Engineer: The target is a bacterial ribosomal subunit interface protein: MQIPLQITIRGAAHSEELETHIRNKARKLDEFFEHITSCRVVVEIPHKHQHQGKMYNVRIDIGVPGHEIVVNRDMNEDVYVALRDAFDAAKRQLEDYVRKFRGDVKTHEPKQRGEGAGLRAG

The starting design is an 88-residue minibinder: MSPEEIAEILNNRYLGAMFRLESLAEETKDPELKRKILSEMNRLFLYMRERRREFQKTDDEKAKREIVSLKSKFLDKAERIIERLESQ

Co-folded model of the target and the binder:
Amino acid sequence: MQIPLQITIRGAAHSEELETHIRNKARKLDEFFEHITSCRVVVEIPHKHQHQGKMYNVRIDIGVPGHEIVVNRDMNEDVYVALRDAFDAAKRQLEDYVRKFRGDVKTHEPKQRGEGAGLRAG
Amino acid sequence: MSPEEIAEILNNRYLGAMFRLESLAEETKDPELKRKILSEMNRLFLYMRERRREFQKTDDEKAKREIVSLKSKFLDKAERIIERLESQ
Repeated sequence: MQIPLQITIRGAAHSEELETHIRNKARKLDEFFEHITSCRVVVEIPHKHQHQGKMYNVRIDIGVPGHEIVVNRDMNEDVYVALRDAFDAAKRQLEDYVRKFRGDVKTHEPKQRGEGAGLRAG
Repeated sequence: MSPEEIAEILNNRYLGAMFRLESLAEETKDPELKRKILSEMNRLFLYMRERRREFQKTDDEKAKREIVSLKSKFLDKAERIIERLESQ
């Protein structure tokens, strides 16, 4: 991967396997859009939760020209699901940005900025 | 090594297996093979979720070691399937 990637894991579990998974997911985003300038992934395992085992929270910040895409996904007991949900959301927002960035050949309609940066299906 | 430490190692193997299956499913053009891969992901996810919940509910170390042994054997099978798919 050619972009700066920062991985922060907070809580009890910190492993090379988890970091490798995050690097691989980030690499796929980088392959999708070559103008990503940075990627930051934060995985948290809060110690104070006292219900059914470990719960994961994932935040992803993606730097792109003129913007920053931010995804935050709530607690899940399965780290694969937490990471997949977060990266899927990040990819959807990145896809929306890429269409606008490349102009998908349309420059005629001024779009609302807030909602246009939001999520899109697919 | 404690059962808790073994469980963490197995969780990382599980994550790796899910990633490898996900990549295979994305790359595969054959609909039947893609369905098989997604089915293996679902089987792996469900099995590991149930074992994780069982592990959390027990205080008995012998039972915990049995649970991690079952998880390890299931991952061994899953990893063999993944290796076969990757070599196709």

How does it sit?

Analyst: Its first helix lays L15, M18 and F19 on a helical patch around target H21 and Y80, while binder E8, E22 and E26 pair with target K54, K25 and K28. From the second helix, R52 and R53 reach target loop residues D78 and E77. All structures and binding effects here are computed predictions, not measurements.

Engineer: The first round is Y47→F, at a second-helix position with no lasting target contact. What happens?

Analyst: The mutation is predicted to be beneficial, and this design becomes the template for further changes. F47 also stays clear of the target, so contacts don't explain the gain.

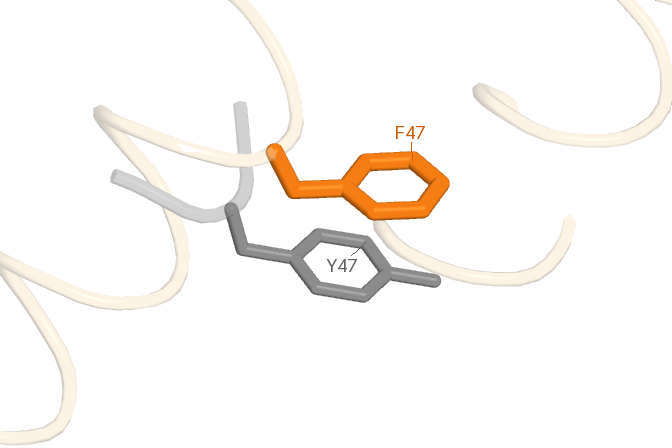
Y47→F, with the old side chain gray and the new one orange; target residues, blue in close-ups, are too distant to appear. These views use one predicted model apiece and draw its polar contacts as dashes; the description keeps to bonds found in a majority of the models.

Engineer: Binder E22 forms a salt bridge with target K25 and a hydrogen bond with Y80. What about E22→D?

Analyst: It is predicted to be neutral, so E22 stays. D22 loses the salt bridge but keeps the hydrogen bond and rests against target H21 and Y80. That packing may offset the losses, which include binder R52's pairing with target D78.

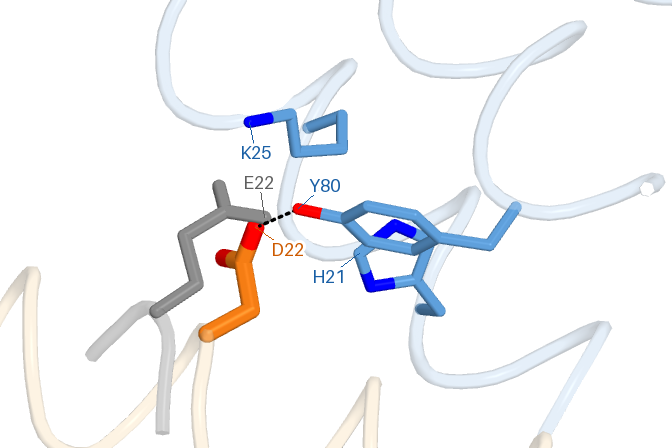
E22→D, with target H21, K25 and Y80.

Engineer: And F19→V, where the ring lies against target H21 and Y80?

Analyst: Predicted affinity increases, and V19 joins the template. Valine touches the same residues, so a compact hydrophobic group may simply fit more comfortably between their rings.

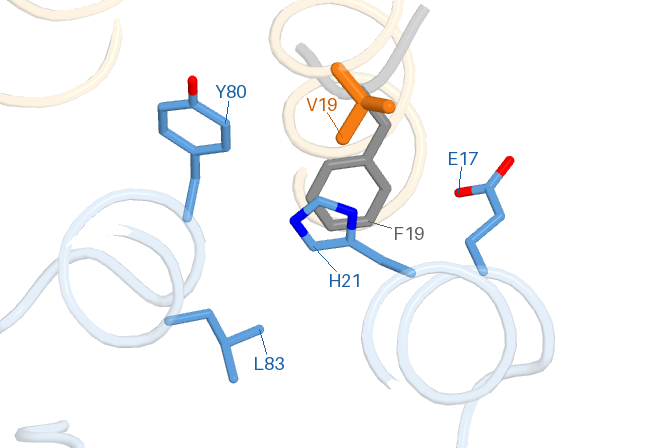
F19→V, with target E17, H21, Y80 and L83.

Engineer: Binder M18 leans on target Y80. How does M18→F fare?

Analyst: It is predicted to be strongly deleterious, and no reliable binding pose emerges. A rigid ring probably cannot settle against Y80 as flexible methionine does.

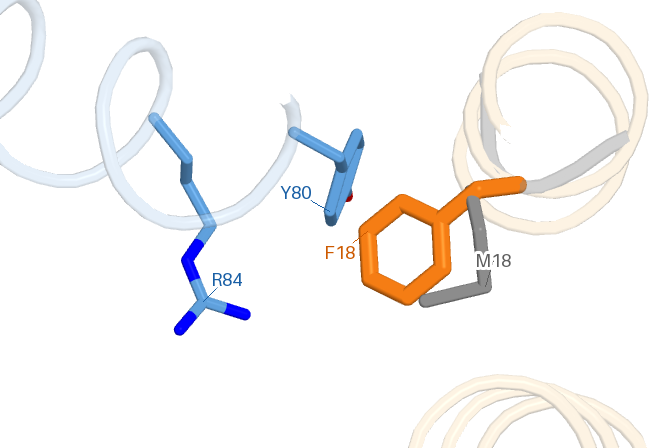
M18→F overlaid on the template's pose, with target Y80 and R84.

Engineer: What of Q56→L? That glutamine touches G53 in a target loop.

Analyst: Predicted affinity is about unchanged, and Q56 remains. Leucine also meets target G53, suggesting that extra hydrophobicity adds little here. Elsewhere, binder R52's salt bridge to target D78 disappears.

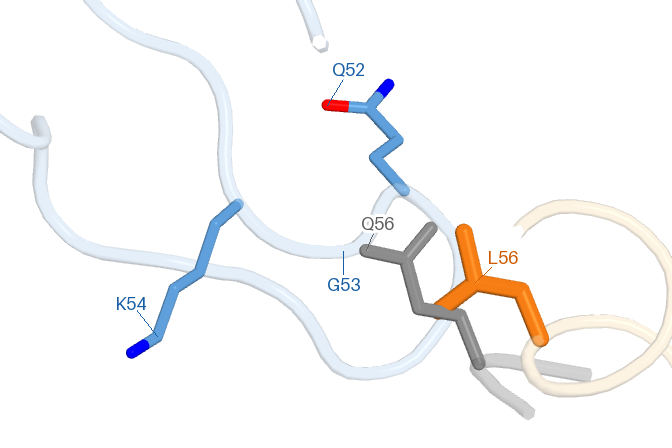
Q56→L, with target Q52, G53 and K54.

Engineer: In the template, E26 only grazes target K28. What does E26→K do?

Analyst: Predicted affinity decreases sharply, and the binder cannot be placed with confidence. The likely cause is repulsion from target K28, since charges interact even without close packing.

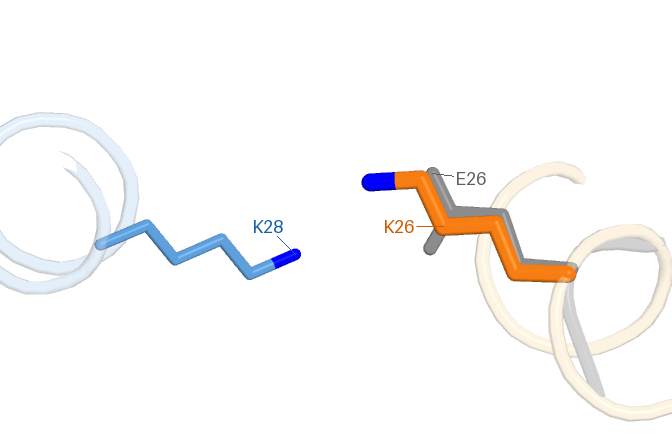
E26→K overlaid on the template's pose, with target K28.

Engineer: Next is R52→G, at the arginine paired with target D78.

Analyst: That is predicted to be deleterious. Glycine makes no lasting target contact. Because the same salt bridge vanishes in neutral rounds, the cost may partly reflect glycine's tendency to destabilize a helix.

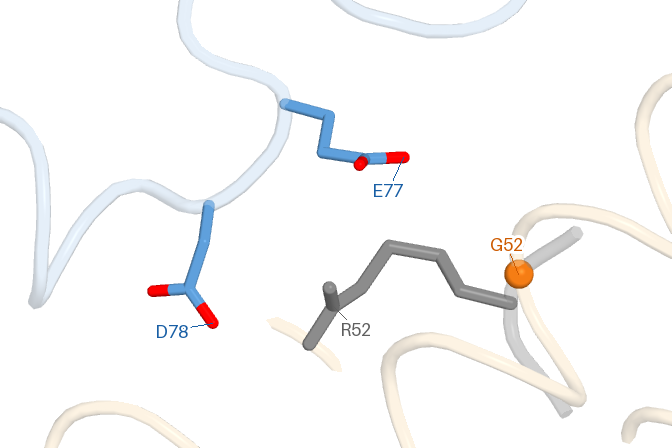
R52→G, with target E77 and D78.

Engineer: Binder N12 hydrogen-bonds to target S15. And with N12→K?

Analyst: The prediction is neutral, so N12 is retained. Lysine gives up that bond and only brushes target H14. Binder E22 gains packing against target Y80, while binder F45 leaves target D78. The S15 bond appears dispensable.

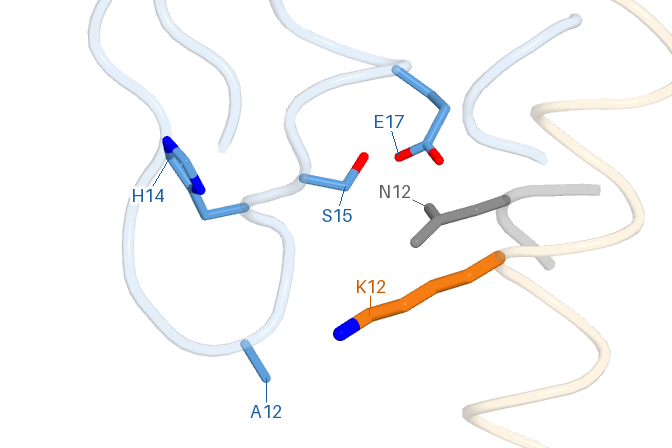
N12→K, with target A12, H14, S15 and E17.

Engineer: How about V19→N, replacing the valine against target H21 and Y80?

Analyst: Predicted affinity decreases, and valine stays. N19 still touches target H21 and hydrogen-bonds to target N24, but loses Y80, and binder E22's hydrogen bond to that tyrosine goes too. The site seems to prefer a side chain that is nonpolar as well as small.

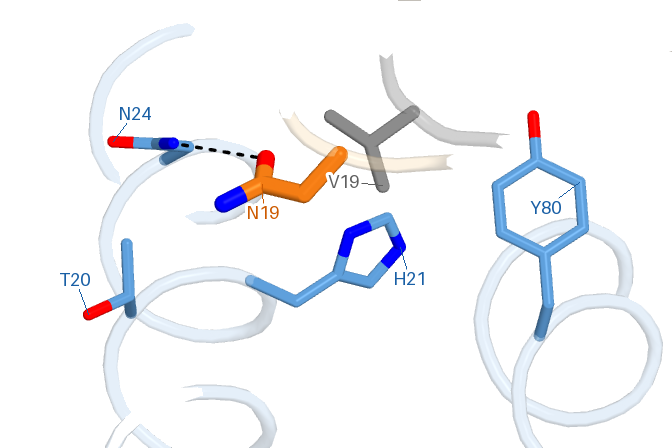
V19→N, with target T20, H21, N24 and Y80.

Engineer: Binder L15 nestles against target L18 and Y80. What follows from L15→D?

Analyst: A large decrease in predicted affinity, with no dependable pose. Burying a carboxylate in this hydrophobic patch would strip away its water, probably with little compensation.

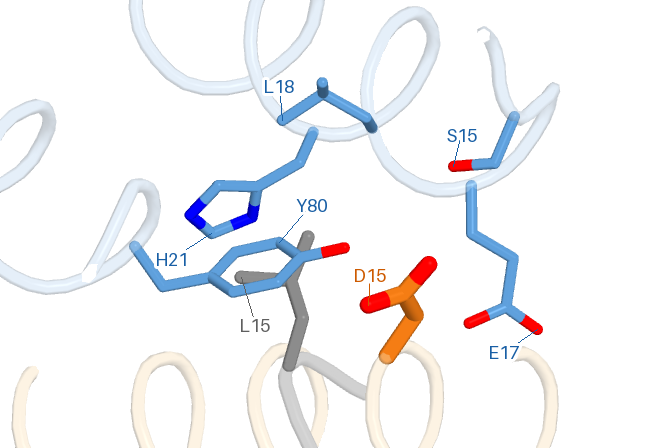
L15→D, with target S15, E17, L18, H21 and Y80.

Engineer: And E22→Y, at the glutamate linking target K25 and Y80?

Analyst: It is predicted to be highly deleterious, leaving the pose uncertain. Aspartate loses the K25 salt bridge at no evident cost, so the trouble is more likely the ring's bulk or the complete removal of negative charge.

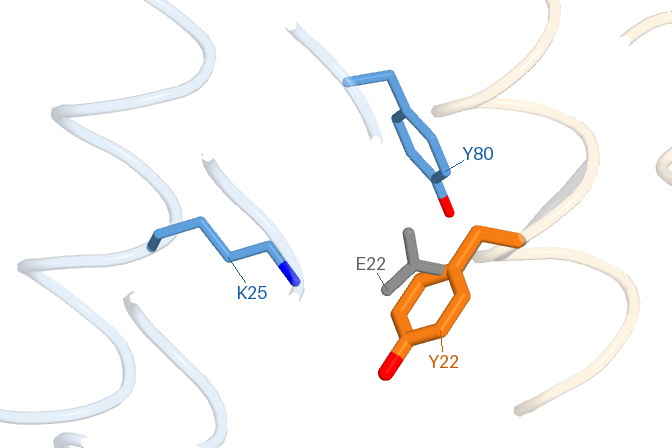
E22→Y overlaid on the template's pose, with target K25 and Y80.

Engineer: M41, on the binder's second helix, just reaches target Y80. What about M41→I?

Analyst: Predicted affinity decreases steeply. I41 still skims Y80, and binder E22 even gains packing there, so contacts don't account for it. Perhaps branching near the backbone disturbs how the binder's helices fit together.

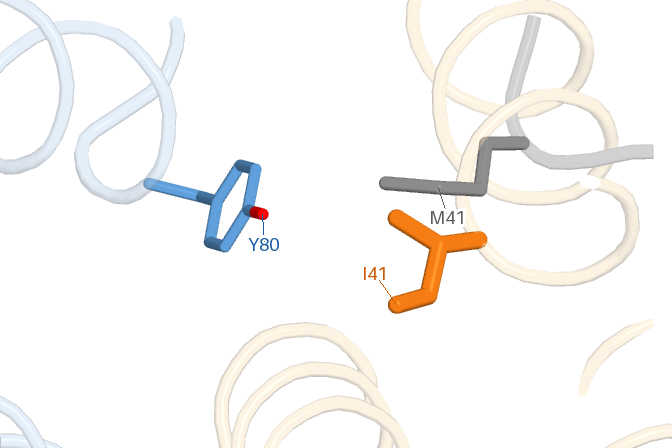
M41→I, with target Y80.

Engineer: Binder Y14 lies against target D78 and hydrogen-bonds to it. How does Y14→A turn out?

Analyst: The mutation is predicted to be strongly deleterious, and no convincing complex forms. Alanine has neither the ring nor the hydroxyl, which together probably anchor the binder to this target loop.

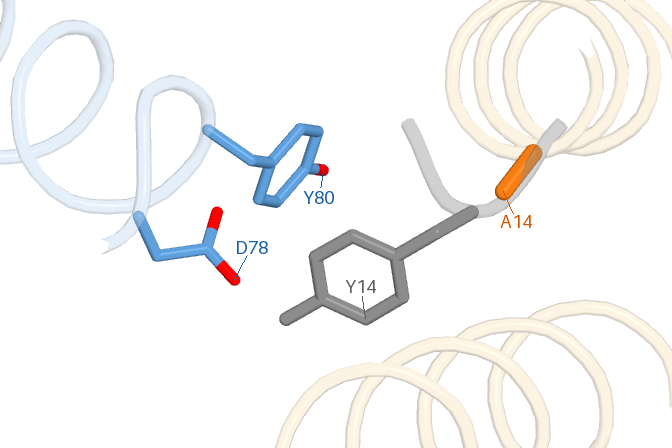
Y14→A, with target D78 and Y80.

Engineer: What does Q56→N do, shortening the glutamine that touches target G53?

Analyst: It is predicted to be beneficial, and the template takes N56. Asparagine contacts target Q52 and G53 and hydrogen-bonds to the Q52 backbone. The shorter amide seems better placed for this loop, offering a bond that leucine's side chain cannot make.

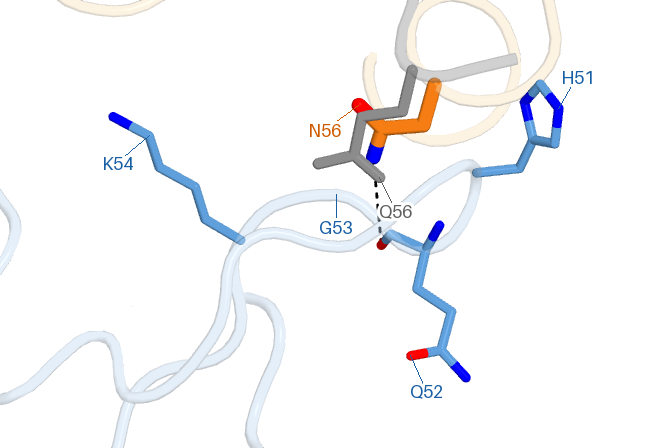
Q56→N, with target H51, Q52, G53 and K54.

Engineer: Binder E8 has a salt bridge to target K54. What happens with E8→Y?

Analyst: Predicted affinity decreases greatly. The binder shifts, with Y8 against target A12 and hydrogen-bonded to the A13 backbone, while binder N56 loses target Q52. The salt bridge may help hold the whole binder in register.

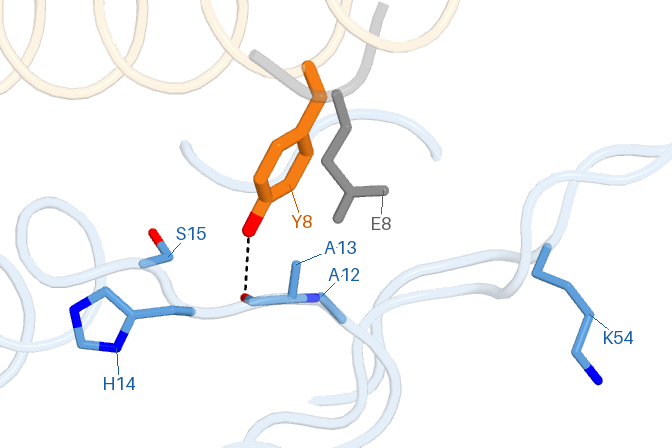
E8→Y, with target A12, A13, H14, S15 and K54.

Engineer: Binder L15 now touches target E17, L18, V79 and Y80. And L15→F?

Analyst: Predicted affinity increases, so F15 enters the template. The ring keeps those neighbors and adds target H21 and L83. Filling the patch more fully apparently outweighs losses elsewhere, including the hydrogen bonds from binder N12 and N56 to target S15 and Q52.

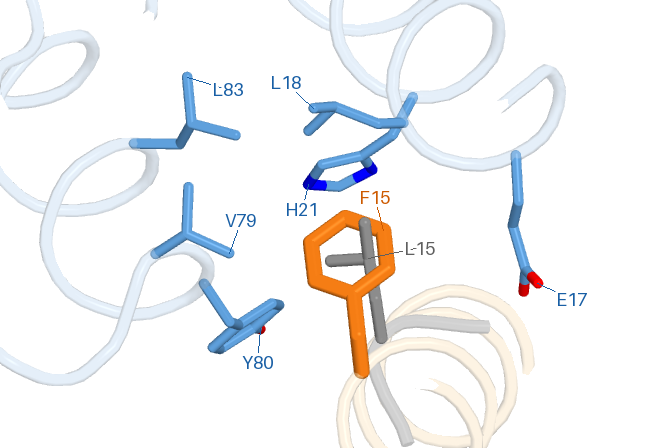
L15→F, with target E17, L18, H21, V79, Y80 and L83.

Engineer: What about E22→W? The glutamate now packs against target Y80, besides bonding to it and pairing with K25.

Analyst: That is predicted to be severely deleterious, with no trustworthy pose, so E22 stays. As with tyrosine, a large uncharged ring probably suits this polar site poorly.

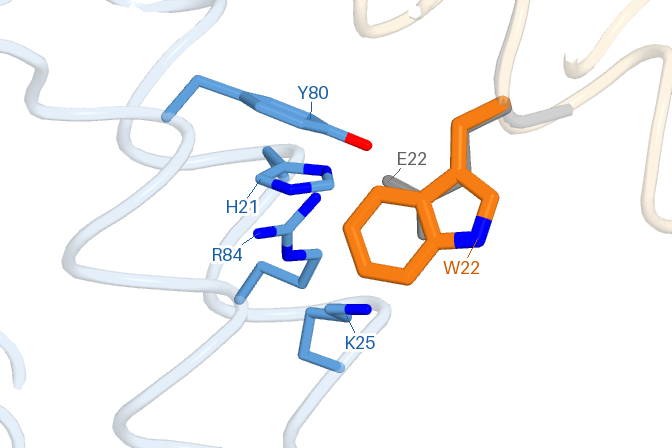
E22→W overlaid on the template's pose, with target H21, K25, Y80 and R84.

Engineer: Which design comes out best?

Analyst: The one carrying L15→F/F19→V/Y47→F/Q56→N. Its predicted affinity is far above the starting design's, and its interface is confidently modelled. Its sequence is: MSPEEIAEILNNRYFGAMVRLESLAEETKDPELKRKILSEMNRLFLFMRERRREFNKTDDEKAKREIVSLKSKFLDKAERIIERLESQ

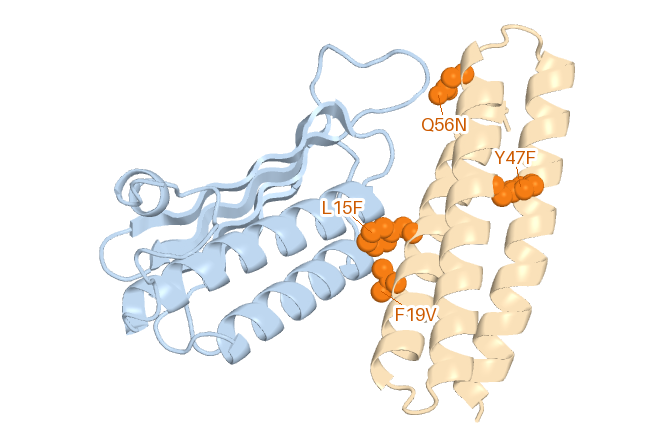
The final complex, with the target pale blue, the binder pale orange and side chains that differ from the start as orange spheres.

Engineer: So what does this target want from a binder?

Analyst: The predictions favor a closely fitted hydrophobic center around target H21 and Y80: a large ring at binder position 15, flexible methionines at 18 and 41, and a small nonpolar residue at 19. Around it, they favor binder Y14 bonding to target D78, and acidic residues at 8, 22 and 26 facing target K54, K25 and K28. Binder R52 and R53 face the acidic loop, both ending up paired with target E77, and a short amide at 56 suits the loop at target Q52.

They disfavor polar or charged groups in the hydrophobic center, aromatic rings at binder positions 8, 18 and 22, a positive charge at 26, isoleucine at 41, and cutting back the side chain at 14 or 52.